User: I have a 64-residue minibinder and its target, a DUF6285 domain-containing protein from Actinomycetota.

Target: MTLRPRPTAAELVEAVGEFLERDVVGREELPGRVSFHARVAVNVLGMVERELTLGPELEAAERTRLCELLGHDGEADALTAELARAVRDGSLDERRDEVTAVVRESVRAKLLVANPRYVEA

Starting binder: MTKEEVEEVLEKFVKGDDSPETIKKLKEAPPYIFEIYLEVALRNRLSFLEILSQVSYLAFILQN

Co-folded model of the target and the binder:
Amino acid sequence: MTLRPRPTAAELVEAVGEFLERDVVGREELPGRVSFHARVAVNVLGMVERELTLGPELEAAERTRLCELLGHDGEADALTAELARAVRDGSLDERRDEVTAVVRESVRAKLLVANPRYVEA
Amino acid sequence: MTKEEVEEVLEKFVKGDDSPETIKKLKEAPPYIFEIYLEVALRNRLSFLEILSQVSYLAFILQN
Repeated sequence: MTLRPRPTAAELVEAVGEFLERDVVGREELPGRVSFHARVAVNVLGMVERELTLGPELEAAERTRLCELLGHDGEADALTAELARAVRDGSLDERRDEVTAVVRESVRAKLLVANPRYVEA
Repeated sequence: MTKEEVEEVLEKFVKGDDSPETIKKLKEAPPYIFEIYLEVALRNRLSFLEILSQVSYLAFILQN
């Protein structure tokens, strides 16, 4: 069994976010501007935490969908660029429904990290 | 907001309008805003990379 280093980066980010949310954001003596920016910081830390915990699996799933759509294997970044060029130059116009479905899934993956409340909608 | 009103605001957003007025209206949009966003983005021929970038940005705006 391989021990994971503790605390992980995700755990560290989560701890700072919890501190800000619990002990800073709601304090009455803070100016409204400072309280607002503390809330933004909590939200940003949540985004980073989800990127660290979910990102690898979401990228792998996206790569799989891109491989299936484009008909060959490759690195996620390379396949993403290929799709972008193919959509722009019109070569996938006959497969618009397939492309849209793949793009929709990639959009949902981005939302899982950035603002997950929109995924269940 | 109606679907048509959401589309109108998103047409401005995809073309780069992130003024306070546009952002205010986007925050009033219904939960299905991202489905409408995808329709608008594809209609305006945004690239895959542009779509992913704008989705991340819009999701950040709507959280704050």

How does the binder sit?

Model: Every structure and outcome here is computed from modelled complexes, not measured. The binder lays its third and fourth helices against a mostly helical surface. Its Phe48, Ile51, Leu52 and Val55 follow a largely nonpolar strip from target Thr80 and Leu83 to Val103, Val107 and Leu111. Its Glu35 forms a salt bridge with target Arg104, its Ile33, Phe34 and Leu62 gather around target Tyr118, and its C-terminal end hydrogen-bonds to target Asn43.

User: Binder Leu38, in the third helix, rests on target Arg104, and Leu49, in the fourth, on target Thr80 and Ala84. Is the L38I/L49H variant worse at binding than the start?

Model: No, it's predicted to be better, and both swaps carry forward. Ile38 keeps target Arg104 and adds Val103 and Val107, while His49 only grazes Thr80. Isoleucine's branching may suit those valines, but neither swap is seen alone.

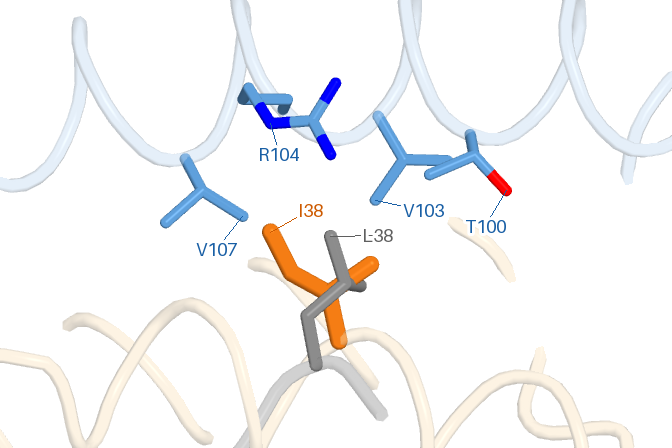
L38I beside target Val103, Arg104 and Val107, with the old side chain gray, the new one orange and target residues blue. Here and below, any dashes link polar atoms that lie close in one sampled model; a bond that most other predictions lack is treated as absent in the text.

User: In this design, Phe60 in the binder's fourth helix only brushes target Val40 and Val44. Would F60V change binding?

Model: Yes, the prediction is stronger binding, so it stays. Val60 settles against target Met47. A compact nonpolar group probably fits here more easily than a ring making little contact.

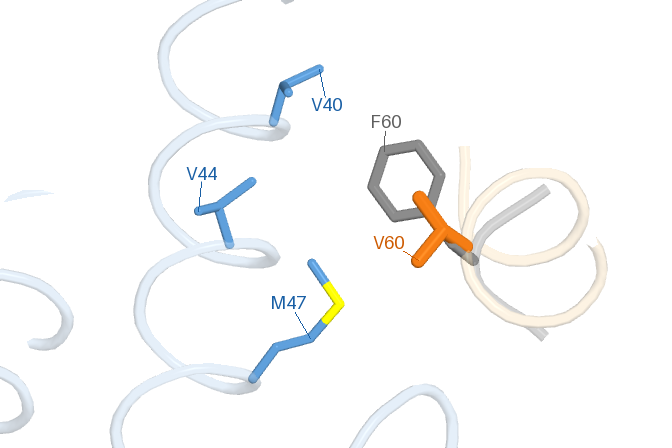
F60V with target Val40, Val44 and Met47.

User: Binder Phe48 starts that helix, touching target Glu62, Leu66, Thr80, Leu83, Val103 and Ser106. Does F48K make a better binder than the best design so far?

Model: No, a far poorer one is predicted. Lys48 forms a salt bridge with target Glu62 but loses the ring's packing. The ion pair probably can't repay the cost of putting a charge in mostly nonpolar surroundings.

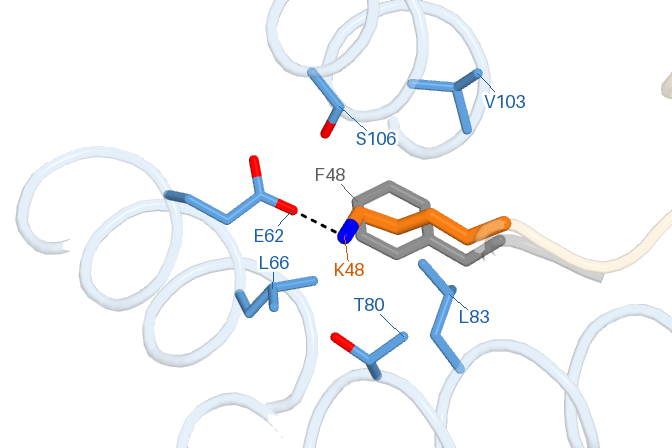
F48K among target Glu62, Leu66, Leu83 and Val103.

User: Near the end of that helix, binder Leu62 leans on target Tyr118. Is L62Y likely to reinforce the interaction?

Model: No, it's expected to undermine it badly. Tyr62 still meets target Tyr118, but binder Ile33 loses that residue, Val60 leaves target Met47, and Asn64 loses its hydrogen bond to target Asn43. Despite gains elsewhere, the phenol seems to unsettle its neighbours.

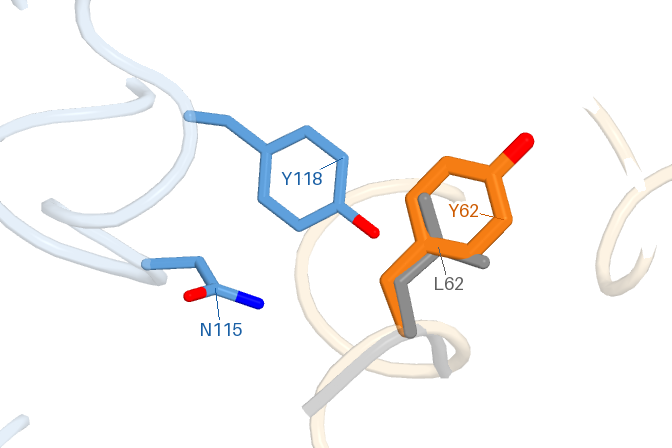
L62Y near target Asn115 and Tyr118.

User: Is L62F, at the same contact with target Tyr118, worse than the best design so far?

Model: No, they're predicted to be comparable, and leucine stays. Phe62 also lies on target Tyr118. Binder Gln63 gains a hydrogen bond to target Ala114's backbone, while Asn64 loses its bond to target Asn43. So a ring is tolerated, which suggests tyrosine's hydroxyl is the trouble.

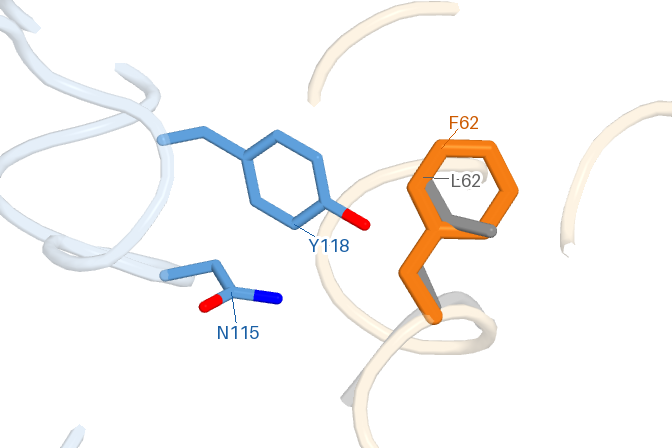
L62F near target Asn115 and Tyr118.

User: Back at binder Phe48, in the patch around target Leu66, Leu83 and Val103, would F48L alter binding?

Model: Yes, it's predicted to bind more strongly and is carried forward. Leu48 touches the patch only lightly, while binder Val55 gains target Lys110 and Gln63 bonds to target Ala114's backbone. Perhaps a smaller side chain that remains nonpolar lets the helix seat better.

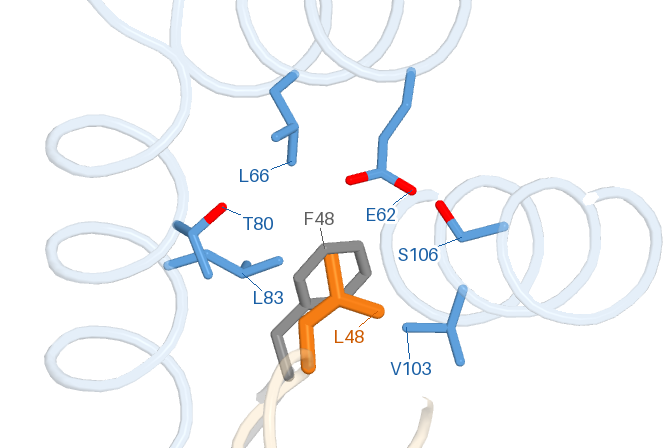
F48L among target Glu62, Leu66, Thr80 and Val103.

User: Binder Arg45, in the loop between those helices, now hydrogen-bonds to target Val87's backbone and forms a salt bridge with Asp93. The terminal Asn64 skims target Phe36 and Val40. Is R45Y/N64V a better binder?

Model: No, it's modelled as poorer. Val64 rests on target Val40, but Tyr45 hardly reaches Val87 and loses arginine's polar links. That loss is a plausible cause, though the swaps come together.

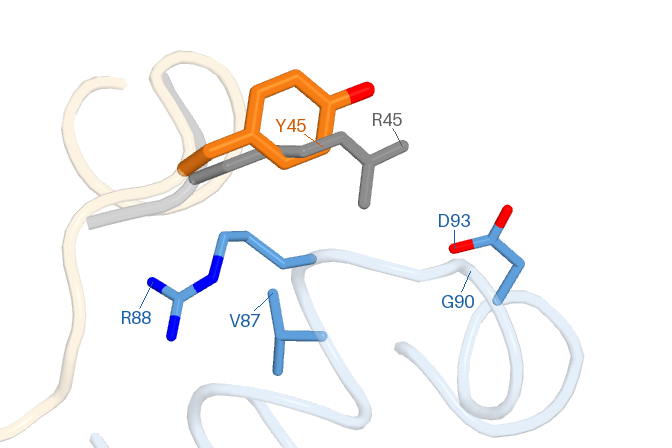
R45Y near target Val87, Arg88 and Asp93.

User: R45N/L52V replaces that same arginine along with binder Leu52, which lies in the fourth helix against target Ser106, Val107 and Lys110. Is it likely to strengthen the interaction?

Model: No, it's predicted to weaken it. Asn45 finds no lasting contact, and Val52 keeps only target Lys110. Both shorter side chains seem to lack reach, so either could be responsible.

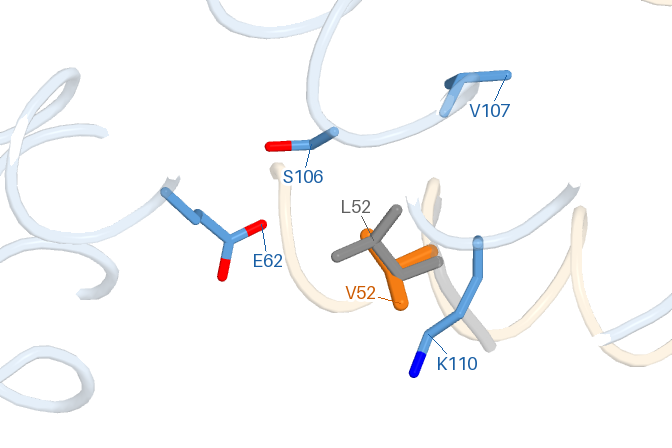
L52V facing target Ser106, Val107 and Lys110.

User: One turn along, binder Val55 sits against target Val107, Lys110 and Leu111. Is V55L worse than the best design so far?

Model: Yes, far worse by prediction. The binder can't be placed reliably, so there are no trustworthy new contacts to describe. My inference is that this spot is too snug for leucine's longer shape.

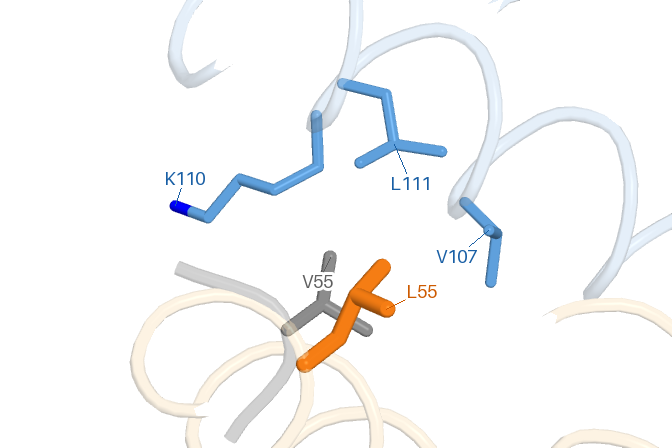
V55L beside target Val107, Lys110 and Leu111.

User: In the binder's third helix, Glu35 pairs with target Arg104 and Leu42 touches target Thr100. Would E35D/L42V make any difference?

Model: Essentially none is predicted, and it isn't adopted. Asp35 preserves the salt bridge, and Val42 shifts to target Arg96 and Val103. Each swap keeps its chemical character, which may explain the tolerance.

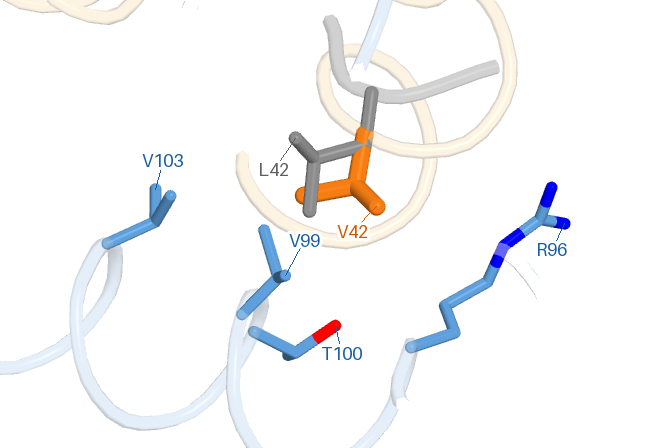
L42V with target Arg96, Val99, Thr100 and Val103.

User: E35K/L62M changes the binder's partners for target Arg104 and Tyr118. Is this version a better binder?

Model: No, the prediction is poorer. Lys35 gives up the salt bridge and hydrogen-bonds to target Ala121's backbone instead. Met62 keeps target Tyr118, but binder Ile33 loses it. A positive charge near Arg104 is a reasonable suspect, though methionine may contribute.

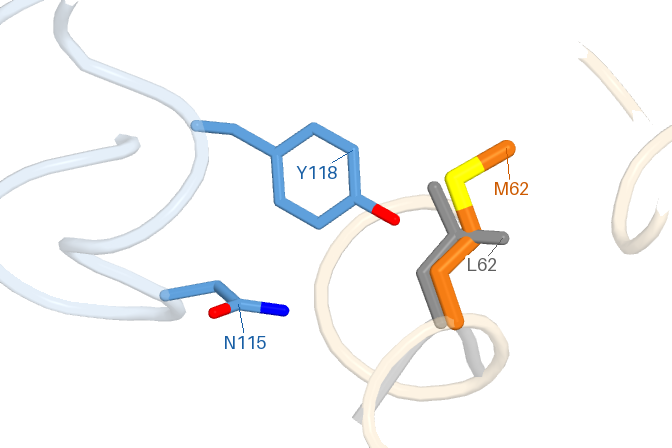
L62M near target Asn115 and Tyr118.

User: Binder Ser47, in the loop, touches target Ala84. In the fourth helix, Ser56 touches target Lys110 and Leu62 target Tyr118. Is S47G/S56E/L62F likely to reinforce the interaction?

Model: Yes, that's the prediction, and all three carry forward. Gly47 barely meets target Ala84, Glu56 lies against Lys110, and Phe62 keeps Tyr118. Binder Leu42 gains target Val99, and Arg45 gains packing on target Val87 and Arg88. Since L62F alone is neutral, glycine's flexibility or glutamate's charge near the lysine may be helping, but I can't separate them.

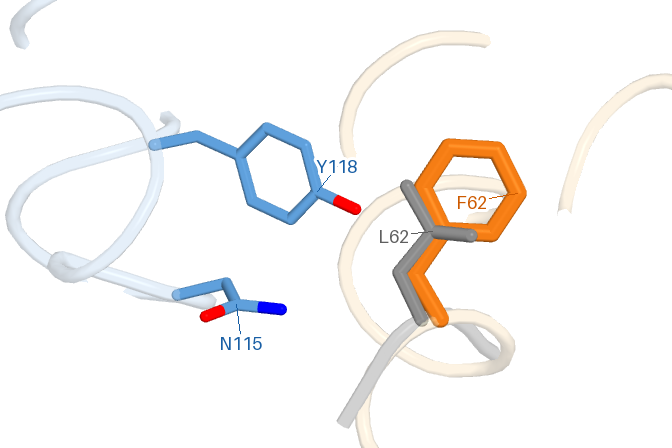
L62F, one of this variant's swaps, near target Asn115 and Tyr118.

User: Binder Leu42 now covers target Val99 and Thr100, and Val55 still meets target Val107, Lys110 and Leu111. Is L42Y/V55I worse than the best design so far?

Model: Yes, it's computed to be worse. Tyr42 hydrogen-bonds to target Asp93 and lies on Arg96 and Val99, while Ile55 keeps valine's partners. The contacts don't explain the decline, though crowding at 55 would agree with the leucine result.

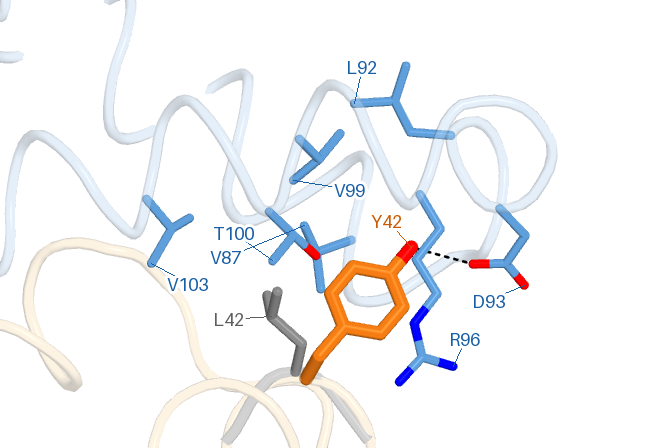
L42Y near target Asp93, Arg96 and Val99.

User: Binder Arg45 holds target Val87, Arg88 and Asp93, although it sits near the like-charged Arg96. Binder Leu52 still spans target Ser106, Val107 and Lys110. Would R45L/L52Y shift binding?

Model: Yes, toward weaker predicted binding. Leu45 has no stable partner. Tyr52 keeps leucine's contacts, but binder Ile38 and Ile51 lose target Val103, and Leu42 loses target Val99. The missing arginine could be the cause, or the ring could be propping the helices away.

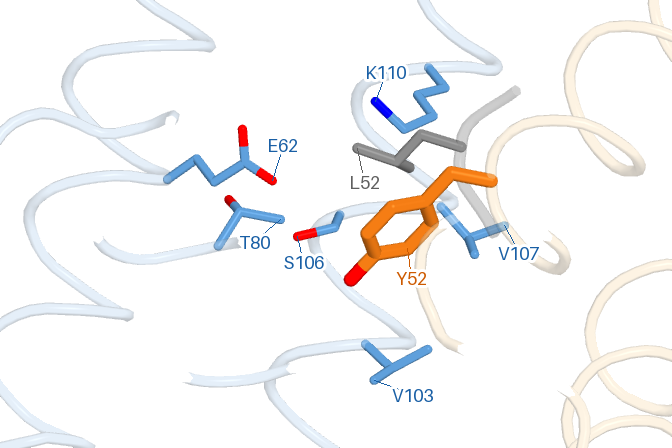
L52Y facing target Ser106, Val107 and Lys110.

User: Phe34, in the binder's third helix, touches target Leu111 and Tyr118. Does F34I give a better binder?

Model: No, a poorer one in the prediction. Ile34 keeps target Leu111 but loses Tyr118, and binder Ile38 slips off target Val103. A new salt bridge from binder Glu56 to target Lys110 doesn't compensate. The ring's reach is probably needed to span both residues.

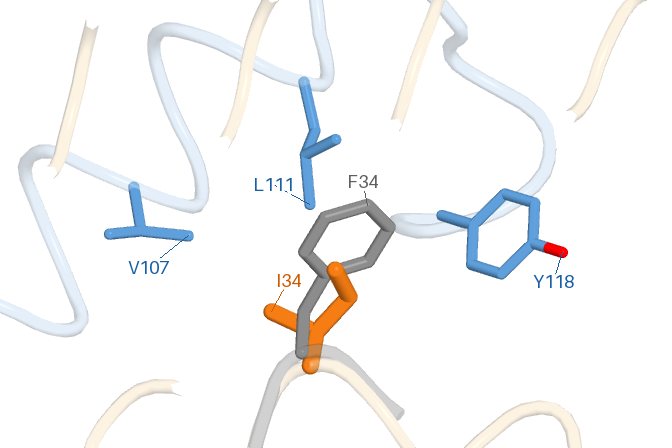
F34I with target Val107, Leu111 and Tyr118.

User: Binder Gln63, ending the fourth helix, hydrogen-bonds to target Asn43 and Ala114's backbone and touches Asn115. Is Q63A likely to strengthen the interaction?

Model: No, it's predicted to leave it about as is, so glutamine stays. Ala63 bonds to target Asn43 through its own backbone. Glutamine's other contacts apparently add little, perhaps because water satisfies those groups equally well.

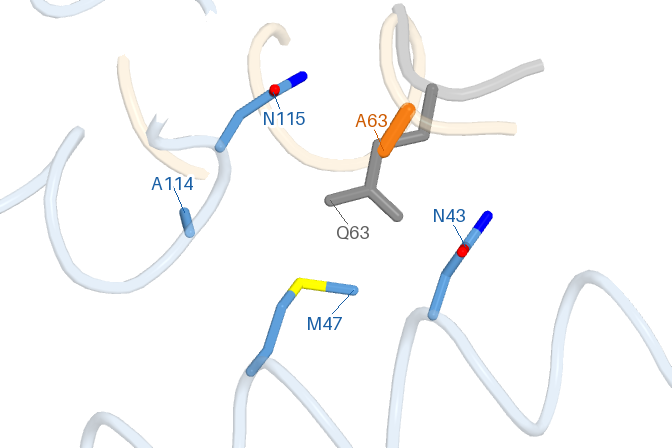
Q63A near target Asn43, Ala114 and Asn115.

User: Binder Leu42 rests on target Val99 and Thr100, Gly47 grazes target Ala84, and Phe62 lies on target Tyr118. Is L42W/G47L/F62L worse than the best design so far?

Model: Yes, it's predicted to be much worse. Trp42 adds target Val103 and a hydrogen bond to Thr100, Leu47 presses on Ala84, and Leu62 keeps Tyr118. However, binder Arg45 loses target Val87, and Ile38 loses target Val103. Leucine and phenylalanine compare evenly at 62 earlier, so I suspect the added bulk around the loop.

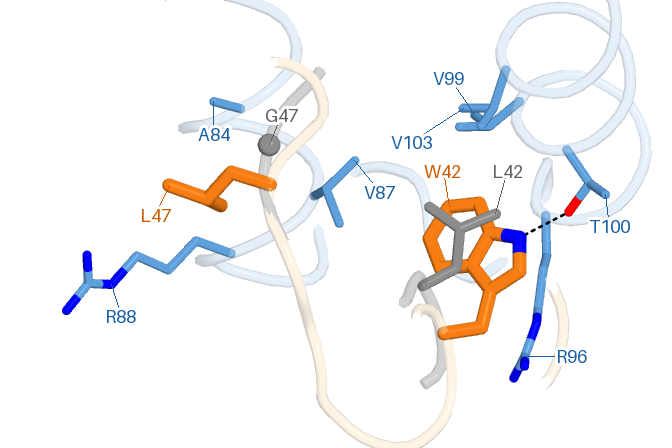
L42W and G47L near target Ala84, Val87, Val99 and Thr100.

User: Would F62W, enlarging the binder ring that lies on target Tyr118, affect binding?

Model: Yes, weaker binding is expected. Trp62 still touches target Tyr118, so the contacts offer no explanation. Like tyrosine, it is larger than phenylalanine and carries a polar group, which may fit poorly here.

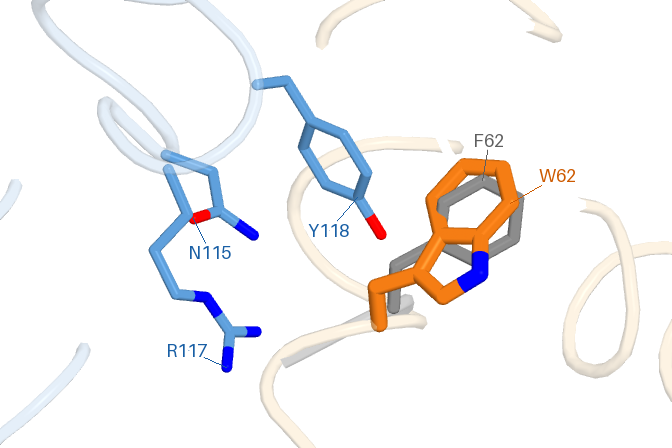
F62W near target Asn115, Arg117 and Tyr118.

User: Which design comes out best overall?

Model: The one carrying L38I/S47G/F48L/L49H/S56E/F60V/L62F. It is predicted to bind far better than the start, with a confidently modelled interface.

Final binder: MTKEEVEEVLEKFVKGDDSPETIKKLKEAPPYIFEIYIEVALRNRLGLHEILSQVEYLAVIFQN

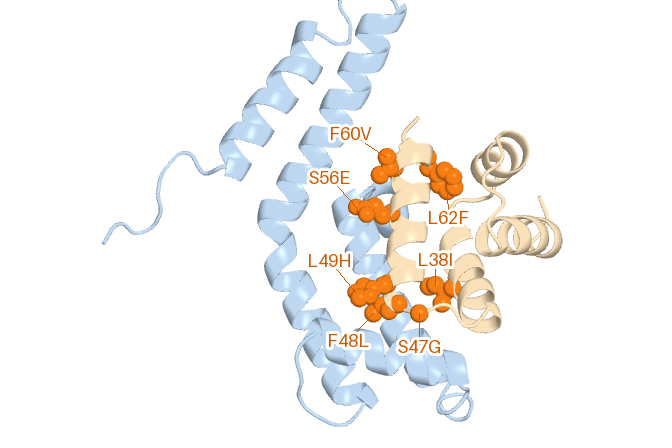
The final complex, with the target pale blue, the binder pale orange and side chains that differ from the start as orange spheres.

User: What does this target want from a binder?

Model: The predictions favor modest nonpolar side chains along the target's Val99 to Leu111 stretch: binder Ile38, Leu42, Leu48, Ile51, Leu52 and especially Val55. They also favor valine at binder 60, against target Met47. Around target Tyr118, they favor phenylalanine at binder 34 and either phenylalanine or leucine at 62.

Among polar positions, they favor an acid at binder 35 for target Arg104 and arginine at 45 for target Val87 and Asp93, though both are only ever replaced alongside other swaps. Gly47, His49 and Glu56 likewise enter the binder in combinations, and its Gln63 side chain appears dispensable.

The clearest things to avoid in the binder are lysine at 48, leucine at 55, isoleucine at 34, and tyrosine or tryptophan at 62. Bulky residues at 42, 47 and 52 are suspect too. Here, a side chain that fits tends to be predicted to bind better than one that simply touches more.